The target is the bacterial addiction module toxin RelE: MINSPCYNWHSVDERPVRWMGSSLDDLKEFPREVMQSMGHALDDAQRGGKSHHAKPLVGFGGAGVLEVVENHDGDTYRAVYTVKFEEAIYVLHAFQKKSRSGIKTSQGDLQKIERRLREARELHEEWRKHQDERG

The starting binder is a nanobody: QVQLVESGGGLVQAGGSLRLSCAASGFTVDEYNMRWYRQAPGKEREWVAAISMFGIGTYYADSVKGRFTISRDNAKNTVYLQMNSLKPEDTAVYYCNVLLSADPYYNEIYWGQGTQVTVSA

Computed backbone of the complex, before any changes:
Amino acid sequence: MINSPCYNWHSVDERPVRWMGSSLDDLKEFPREVMQSMGHALDDAQRGGKSHHAKPLVGFGGAGVLEVVENHDGDTYRAVYTVKFEEAIYVLHAFQKKSRSGIKTSQGDLQKIERRLREARELHEEWRKHQDERG
Amino acid sequence: QVQLVESGGGLVQAGGSLRLSCAASGFTVDEYNMRWYRQAPGKEREWVAAISMFGIGTYYADSVKGRFTISRDNAKNTVYLQMNSLKPEDTAVYYCNVLLSADPYYNEIYWGQGTQVTVSA
Repeated sequence: MINSPCYNWHSVDERPVRWMGSSLDDLKEFPREVMQSMGHALDDAQRGGKSHHAKPLVGFGGAGVLEVVENHDGDTYRAVYTVKFEEAIYVLHAFQKKSRSGIKTSQGDLQKIERRLREARELHEEWRKHQDERG
Repeated sequence: QVQLVESGGGLVQAGGSLRLSCAASGFTVDEYNMRWYRQAPGKEREWVAAISMFGIGTYYADSVKGRFTISRDNAKNTVYLQMNSLKPEDTAVYYCNVLLSADPYYNEIYWGQGTQVTVSA
């Protein structure tokens, strides 16, 4: 059946997390329980899994950009990260939704996600070239 | 500069206990997955235990479950391995490590120099 997480703790199979921009600092400002819930999703992604709370981010082509949403004390928190790059899990943005109504990602948050995804793609292409030179 | 320094190893009789320390510098241990490995003479290095970022979980190899406990002290930027009910089979050099994104183009595993644990019958 499905292996437990402990079977995936081999160093060669884990992708490190790469924090884009201020994403780590932003995540660390969330309530501890929210930060830990986001950590569980990232931990699963690092070993090739997917949190049941992670969903494709709408508007990004579904191409391995995921969003995790956590509600805490009436507030909503989001983390957006990539799973499509083999070398790392890129955390693009972590933010608190300022409104309790409907669709919540502001234009500023979307622009940050778009820019950091572009930056992550550039890093991935540089990594790919560097691997060819080393290998 | 990333550095890991293991300490706390020594000679102990079977059934005894030791606590190993992994003091880290150049990064914050709470923000990354930290792991313990060991290598017995003539054997390949094997994974022993891990503690996930933000303290969300601890994980153990089957051979040490129930006997070893990994933990973290963020104020000291240090990871511990409490080893109880030690057996001669636990004799090895113990290493901690962390996987980081090094230079922008590749990942690097940083290892300490290790600490020797010897369990006498």

The site spans RelE's loop residues Glu14 and Pro16, a strand carrying Arg18 and Trp19, and helical surfaces from Leu24 to Arg47 and Leu123 to Arg134. All structures and binding outcomes here are predictions from a modeled interface, not measurements.

Each mutant is made from, and compared with, the best design so far, called the parent sequence. Mutated residues belong to the binder and their contact partners to RelE. Numbering is sequential along each chain.

## Mutant 1

Asn33Asp/Arg35Thr/Ala50Leu/Ser101Thr alters the binder around RelE's Trp9, where Asn33 and Arg35 also bond to Glu14. With these mutations, the complex is predicted to form far less readily. No reliable pose emerges; removing a positive charge and adding a negative one beside Glu14 may be responsible.

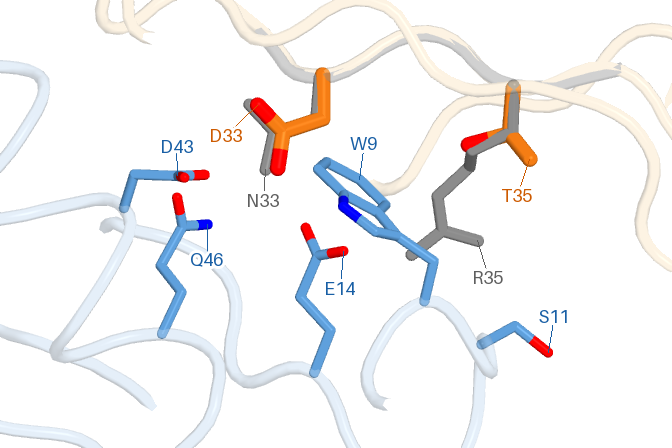
Asn33Asp/Arg35Thr on the parent's pose near RelE's Trp9 and Glu14, with old side chains gray, new ones orange and target residues blue. Here and below, any dashes link polar atoms that lie close in one sampled model; the text counts only contacts that most of the models share.

## Mutant 2

In Asn33Phe/Ala50Val/Tyr59Arg/Ser101Tyr, the outgoing Asn33 hydrogen-bonds to Glu14 and Gln46, and Tyr59 to Asp43. Modeling suggests a large loss of affinity. The binder's placement is uncertain, perhaps because phenylalanine crowds a polar spot.

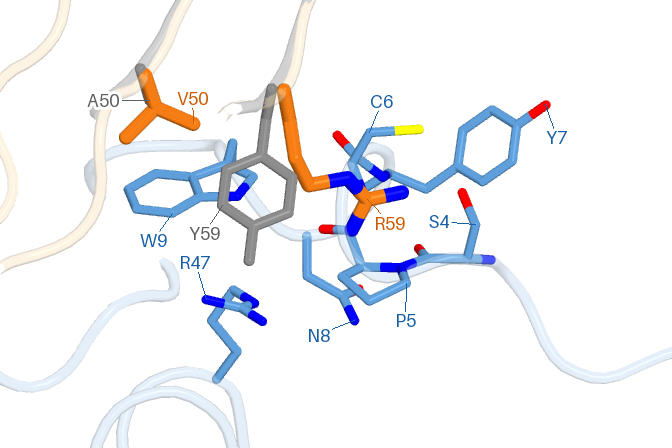
Tyr59Arg/Ala50Val on the parent's pose, near RelE's Pro5 and Trp9.

## Mutant 3

Here Phe54Tyr/Ser101Lys/Tyr105Phe/Tyr106Thr is examined. Phe54 lies against Trp19, Leu27 and Met35, and both outgoing tyrosines against His130. Predicted binding is greatly diminished. Without a dependable pose, a hydroxyl forced into that hydrophobic patch is only one possible cause.

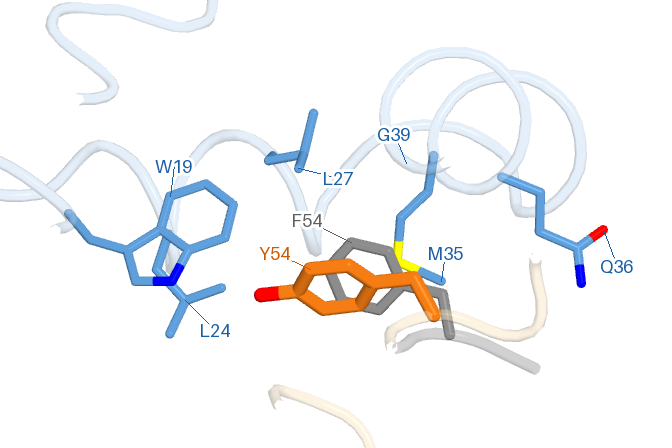
Phe54Tyr on the parent's pose, among RelE's Trp19, Leu27 and Met35.

## Mutant 4

Asn33Asp/Tyr59Phe/Asp103Phe/Tyr106Ile changes the hydrogen-bond partners of RelE's Glu14 and Asp43, plus a contact with His130. If the binder takes these mutations, the complex is expected to form much less readily. Its geometry is unresolved, but lost hydrogen-bond donors plausibly contribute.

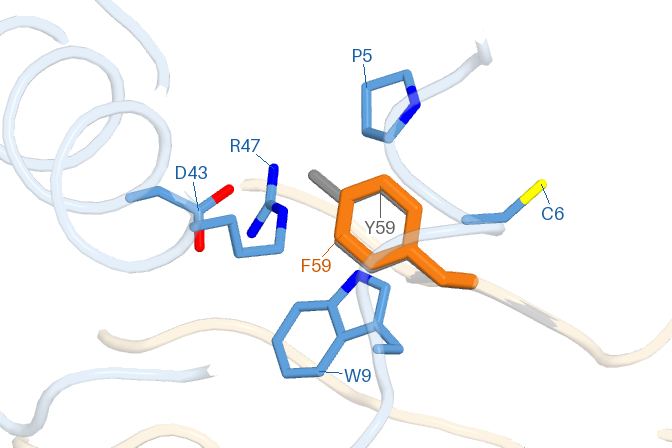
Tyr59Phe on the parent's pose, near RelE's Trp9 and Asp43.

## Mutant 5

Glu31Arg/Asn33Ser/Ile56His/Asn107Met replaces, among others, the glutamate paired with Lys28 and the asparagine bonded to Glu87's backbone. Modeling suggests that affinity falls sharply. No trustworthy pose results; arginine facing RelE's Lys28 could turn attraction into repulsion.

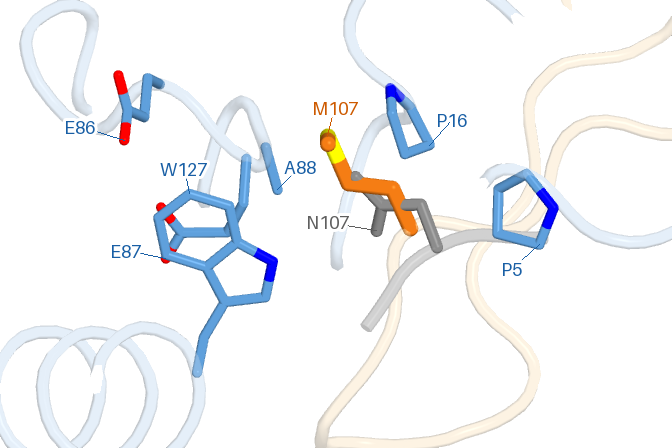
Asn107Met near RelE's Pro16 and Glu87.

## Mutant 6

Asn33Asp/Tyr59Phe/Ser101Asp/Tyr105Val affects residues that bond to Glu14, Asp43 and Trp127. Computed binding is much weaker. The contacts cannot be read reliably, though added acid may suit this partly acidic surface poorly.

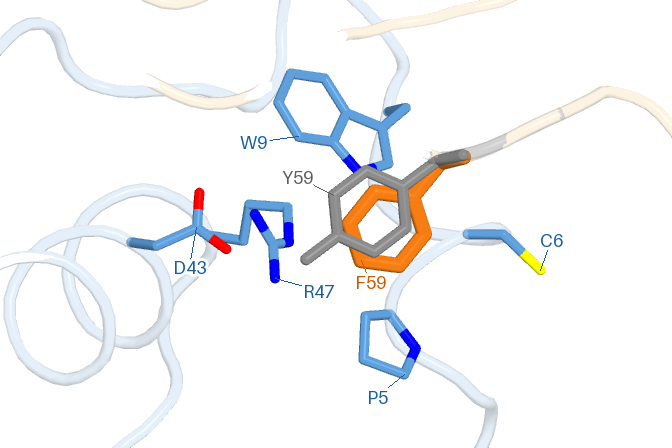
Tyr59Phe on the parent's pose, beside RelE's Pro5, Asp43 and Arg47.

## Mutant 7

In Asn33Thr/Arg35Asn/Ser52Asp/Tyr106Lys, the outgoing Arg35 pairs with Glu14 and Ser52 hydrogen-bonds to Asp43. The mutated binder is predicted to form its complex far less readily. It shifts: Thr33 bonds to Asp43, Asn35 finds no steady partner, and binder Glu31 loses Lys28. Asp52 sits near RelE's Asp43, so repulsion probably compounds the lost salt bridges.

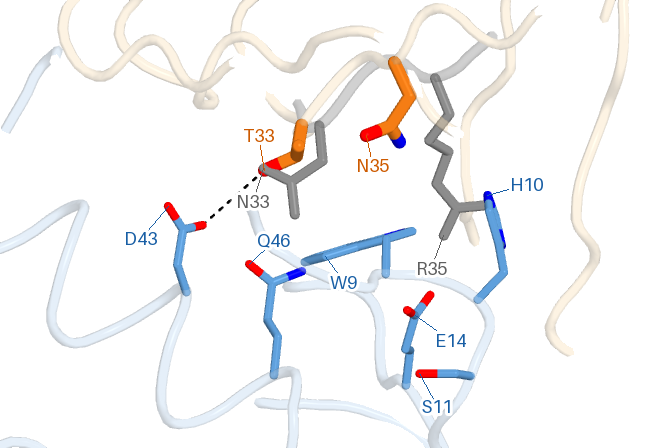
Asn33Thr/Arg35Asn near RelE's Glu14 and Asp43.

## Mutant 8

Asn33Pro/Ile56Arg/Leu99Asn/Tyr105Ile replaces residues touching Glu14, His40, Pro16 and His130, respectively. Modeling indicates a steep drop in affinity. No credible pose is found; proline may distort CDR1 while removing its hydrogen bonds at position 33.

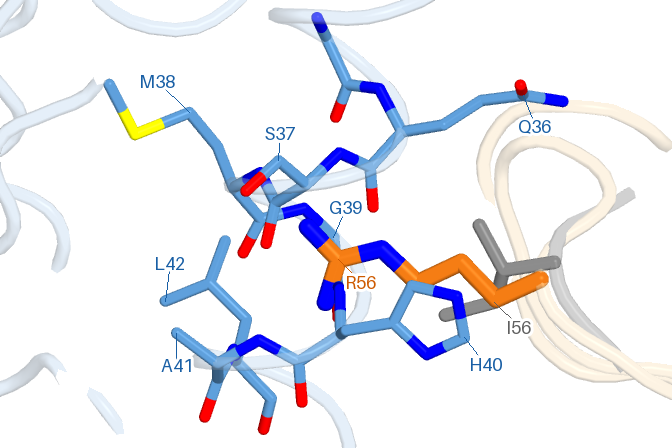
Ile56Arg on the parent's pose, near RelE's Gln36, Gly39 and His40.

## Mutant 9

Here the mutations are Ile56Phe/Ser101Pro/Tyr105Ile/Tyr106Trp. Ile56 lies along the helix from Gln36 to Asp43, Ser101 grazes Pro16 and Arg18, and both tyrosines meet His130. Predicted binding is enhanced, and this becomes the parent sequence.

Phe56 keeps the same helix partners, Pro101 rests on Arg18, and Ile105 covers Glu126, Trp127 and His130. Trp106 lies against Trp127 and His130 and makes a backbone hydrogen bond with Arg18. Larger aromatic surfaces and a stiffer CDR3 may outweigh packing lost at RelE's Trp9, though no single mutation can be credited. Tyr105Ile also appears in mutant 8, so its companions matter.

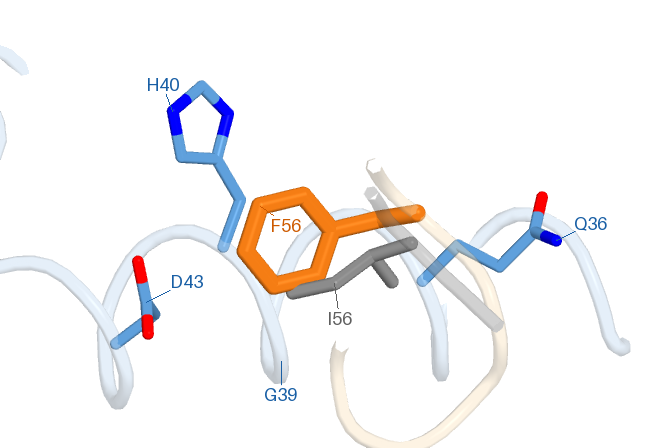
Ile56Phe beside RelE's Gln36, Gly39, His40 and Asp43.

## Mutant 10

Asn33Thr/Arg35Lys/Phe54Trp/Phe56Leu alters the partners of RelE's Glu14 and the phenylalanines around its Gly39. With these mutations, the complex is expected to form less readily. Thr33 and Lys35 still bond to Glu14, but the pose moves. Trp54 lacks the Trp19 contact and backbone hydrogen bonds, and Leu56 misses Asp43, suggesting a poorer fit along the helix.

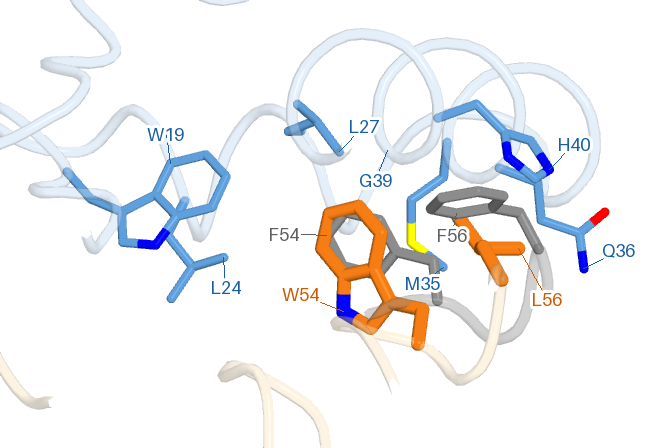
Phe54Trp/Phe56Leu near RelE's Trp19, Met35 and His40.

## Mutant 11

In Asp30Gln/Met53His/Phe54Asp/Phe56His, the outgoing Asp30 pairs with Arg32, while the other three surround Gly39. Modeling suggests that the binder loses much of its affinity. It has no well-defined placement, probably because polar groups replace a hydrophobic cluster.

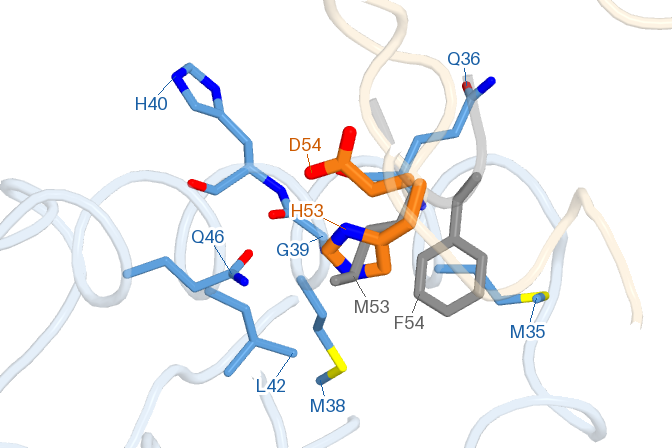
Phe54Asp/Met53His on the parent's pose, near RelE's Met35, Gly39 and Leu42.

## Mutant 12

Glu31Asp/Gly55Lys/Phe56Glu/Ile105Ser is examined next. Glu31 pairs with Lys28, Phe56 spans Gln36 to Asp43, and Ile105 spans Glu126 to His130. Predicted binding is diminished. Asp31 preserves the salt bridge and Lys55 stays peripheral. Glu56 bonds to His40 but loses Gln36 and Asp43, while Ser105 trades His130 for Leu123. Reduced nonpolar surface is the likely cost.

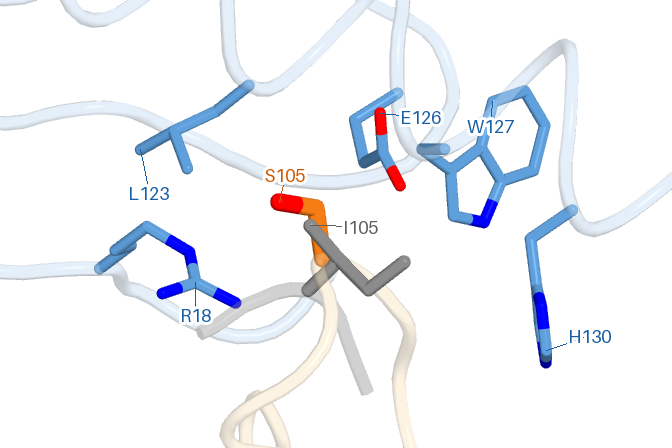
Ile105Ser near RelE's Leu123, Trp127 and His130.

## Mutant 13

In Gly57Arg/Pro104Arg/Asn107Glu/Ile109Asn, the outgoing Gly57 and Ile109 have no lasting contacts. Pro104 makes a backbone hydrogen bond with Arg18, and Asn107 touches Pro16 and Glu87. The mutated binder is predicted to form its complex more readily, and becomes the parent sequence.

In an adjusted pose, Arg57 lies on His40 and forms salt bridges with Asp43 and Asp44. Arg104 rests on Leu123 and pairs with Glu126, Glu107 pairs with Arg18, and Asn109 only brushes Tyr7. Matching RelE's local charges probably explains the gain, although the contributions cannot be separated.

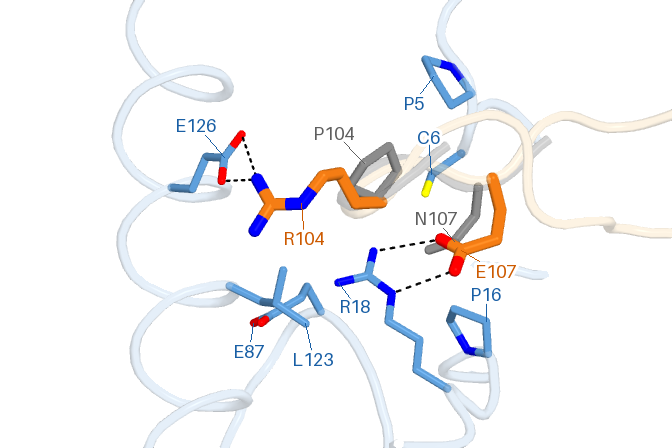
Asn107Glu/Pro104Arg near RelE's Arg18, Leu123 and Glu126.

## Mutant 14

Gly55Leu/Arg57Asn/Ile105Phe/Glu107Ile replaces the charged partners of RelE's Asp43, Asp44 and Arg18, and the isoleucine against Trp127. Modeling points to a large affinity loss. The binder repositions, Asn57 makes only glancing contact, and Phe105 loses Leu123 and Trp127. New packing by Leu55 and Ile107 apparently cannot replace the salt bridges.

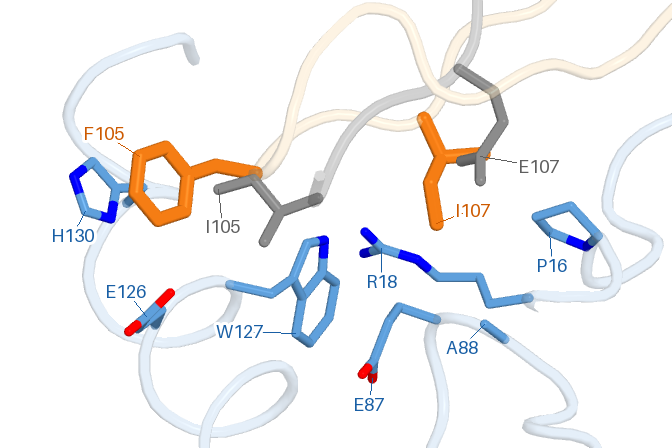
Ile105Phe/Glu107Ile near RelE's Pro16, Arg18 and His130.

## Mutant 15

Here Asp30Tyr/Asn33Asp/Arg57His/Arg104Lys changes residues bonded to Arg32, Glu14, Asp43 and Glu126, respectively. Computed binding is greatly reduced. Tyr30 meets Met35, His57 keeps His40 and Lys104 keeps Leu123, but none retains a salt bridge. Those losses, with Asp33 now close to RelE's negative Glu14, likely explain the drop.

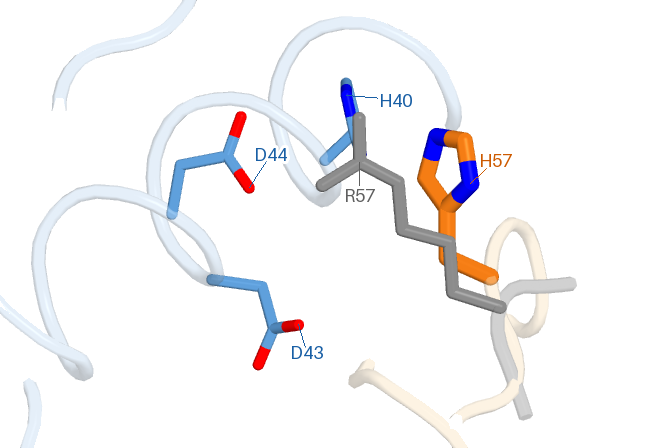
Arg57His beside RelE's His40, Asp43 and Asp44.

## Mutant 16

Arg57Tyr/Leu99Tyr/Arg104Phe/Glu107Leu replaces the leucine on Pro16 and the residues paired with Asp43, Asp44, Glu126 and Arg18. With these mutations, the complex is predicted to form far less readily. In a displaced pose, Tyr57 keeps His40, Tyr99 reaches Glu14, Phe104 makes a backbone bond with Arg18, and Leu107 spreads across Pro16 and Arg18. Again, packing seems a poor substitute for charge pairing.

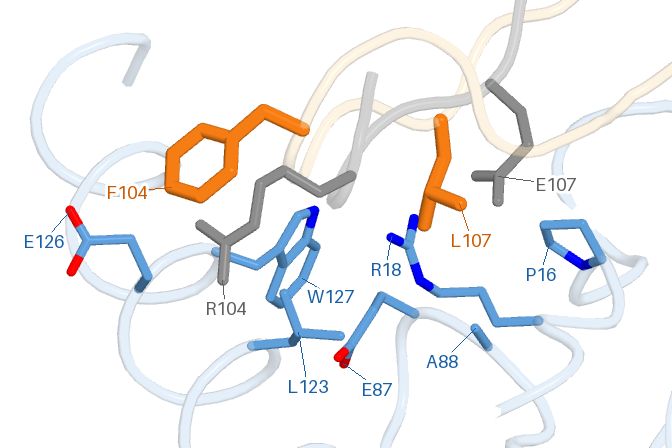
Glu107Leu/Arg104Phe near RelE's Arg18, Leu123 and Glu126.

## The resulting design

Mutant 13 is the best design, with predicted binding far better than the start. It combines Ile56Phe/Ser101Pro/Tyr105Ile/Tyr106Trp with Gly57Arg/Pro104Arg/Asn107Glu/Ile109Asn.

Its sequence is: QVQLVESGGGLVQAGGSLRLSCAASGFTVDEYNMRWYRQAPGKEREWVAAISMFGFRTYYADSVKGRFTISRDNAKNTVYLQMNSLKPEDTAVYYCNVLLPADRIWEENYWGQGTQVTVSA

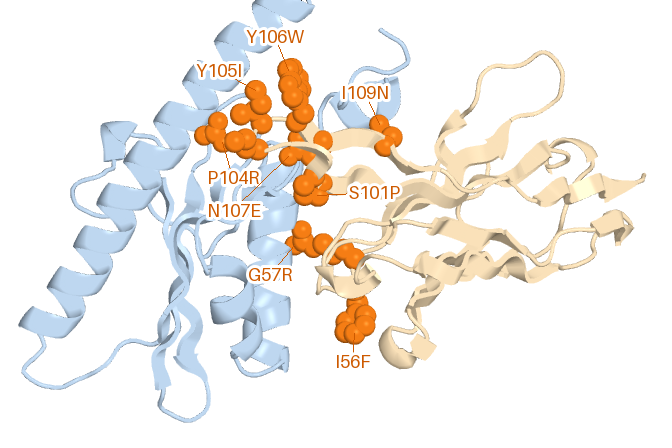
The final complex, with RelE pale blue, the binder pale orange and side chains differing from the start as orange spheres.

The predictions favor hydrophobic anchors flanked by matched charges, although mutations always come in groups, so each positional preference is an inference. In CDR2, they favor Phe54 against RelE's Trp19, Leu27 and Met35, with nonpolar Met53 and Phe56 alongside. In CDR3, they favor aliphatic Ile105 and aromatic Trp106 against the helix bearing Trp127 and His130.

Around these anchors, the favored binder offers Arg35 to Glu14, Arg57 to Asp43 and Asp44, and Arg104 to Glu126. Its acidic Asp30, Glu31 and Glu107 answer RelE's Arg32, Lys28 and Arg18. Neutral donors suit positions 33 and 59, where asparagine bonds to Glu14 and Gln46, and tyrosine to Asp43.

The predictions disfavor acids at binder positions 33 and 52, which face acidic RelE residues, polar replacements at 54 and 56, and trading the salt bridges at 57, 104 and 107 for hydrophobic bulk.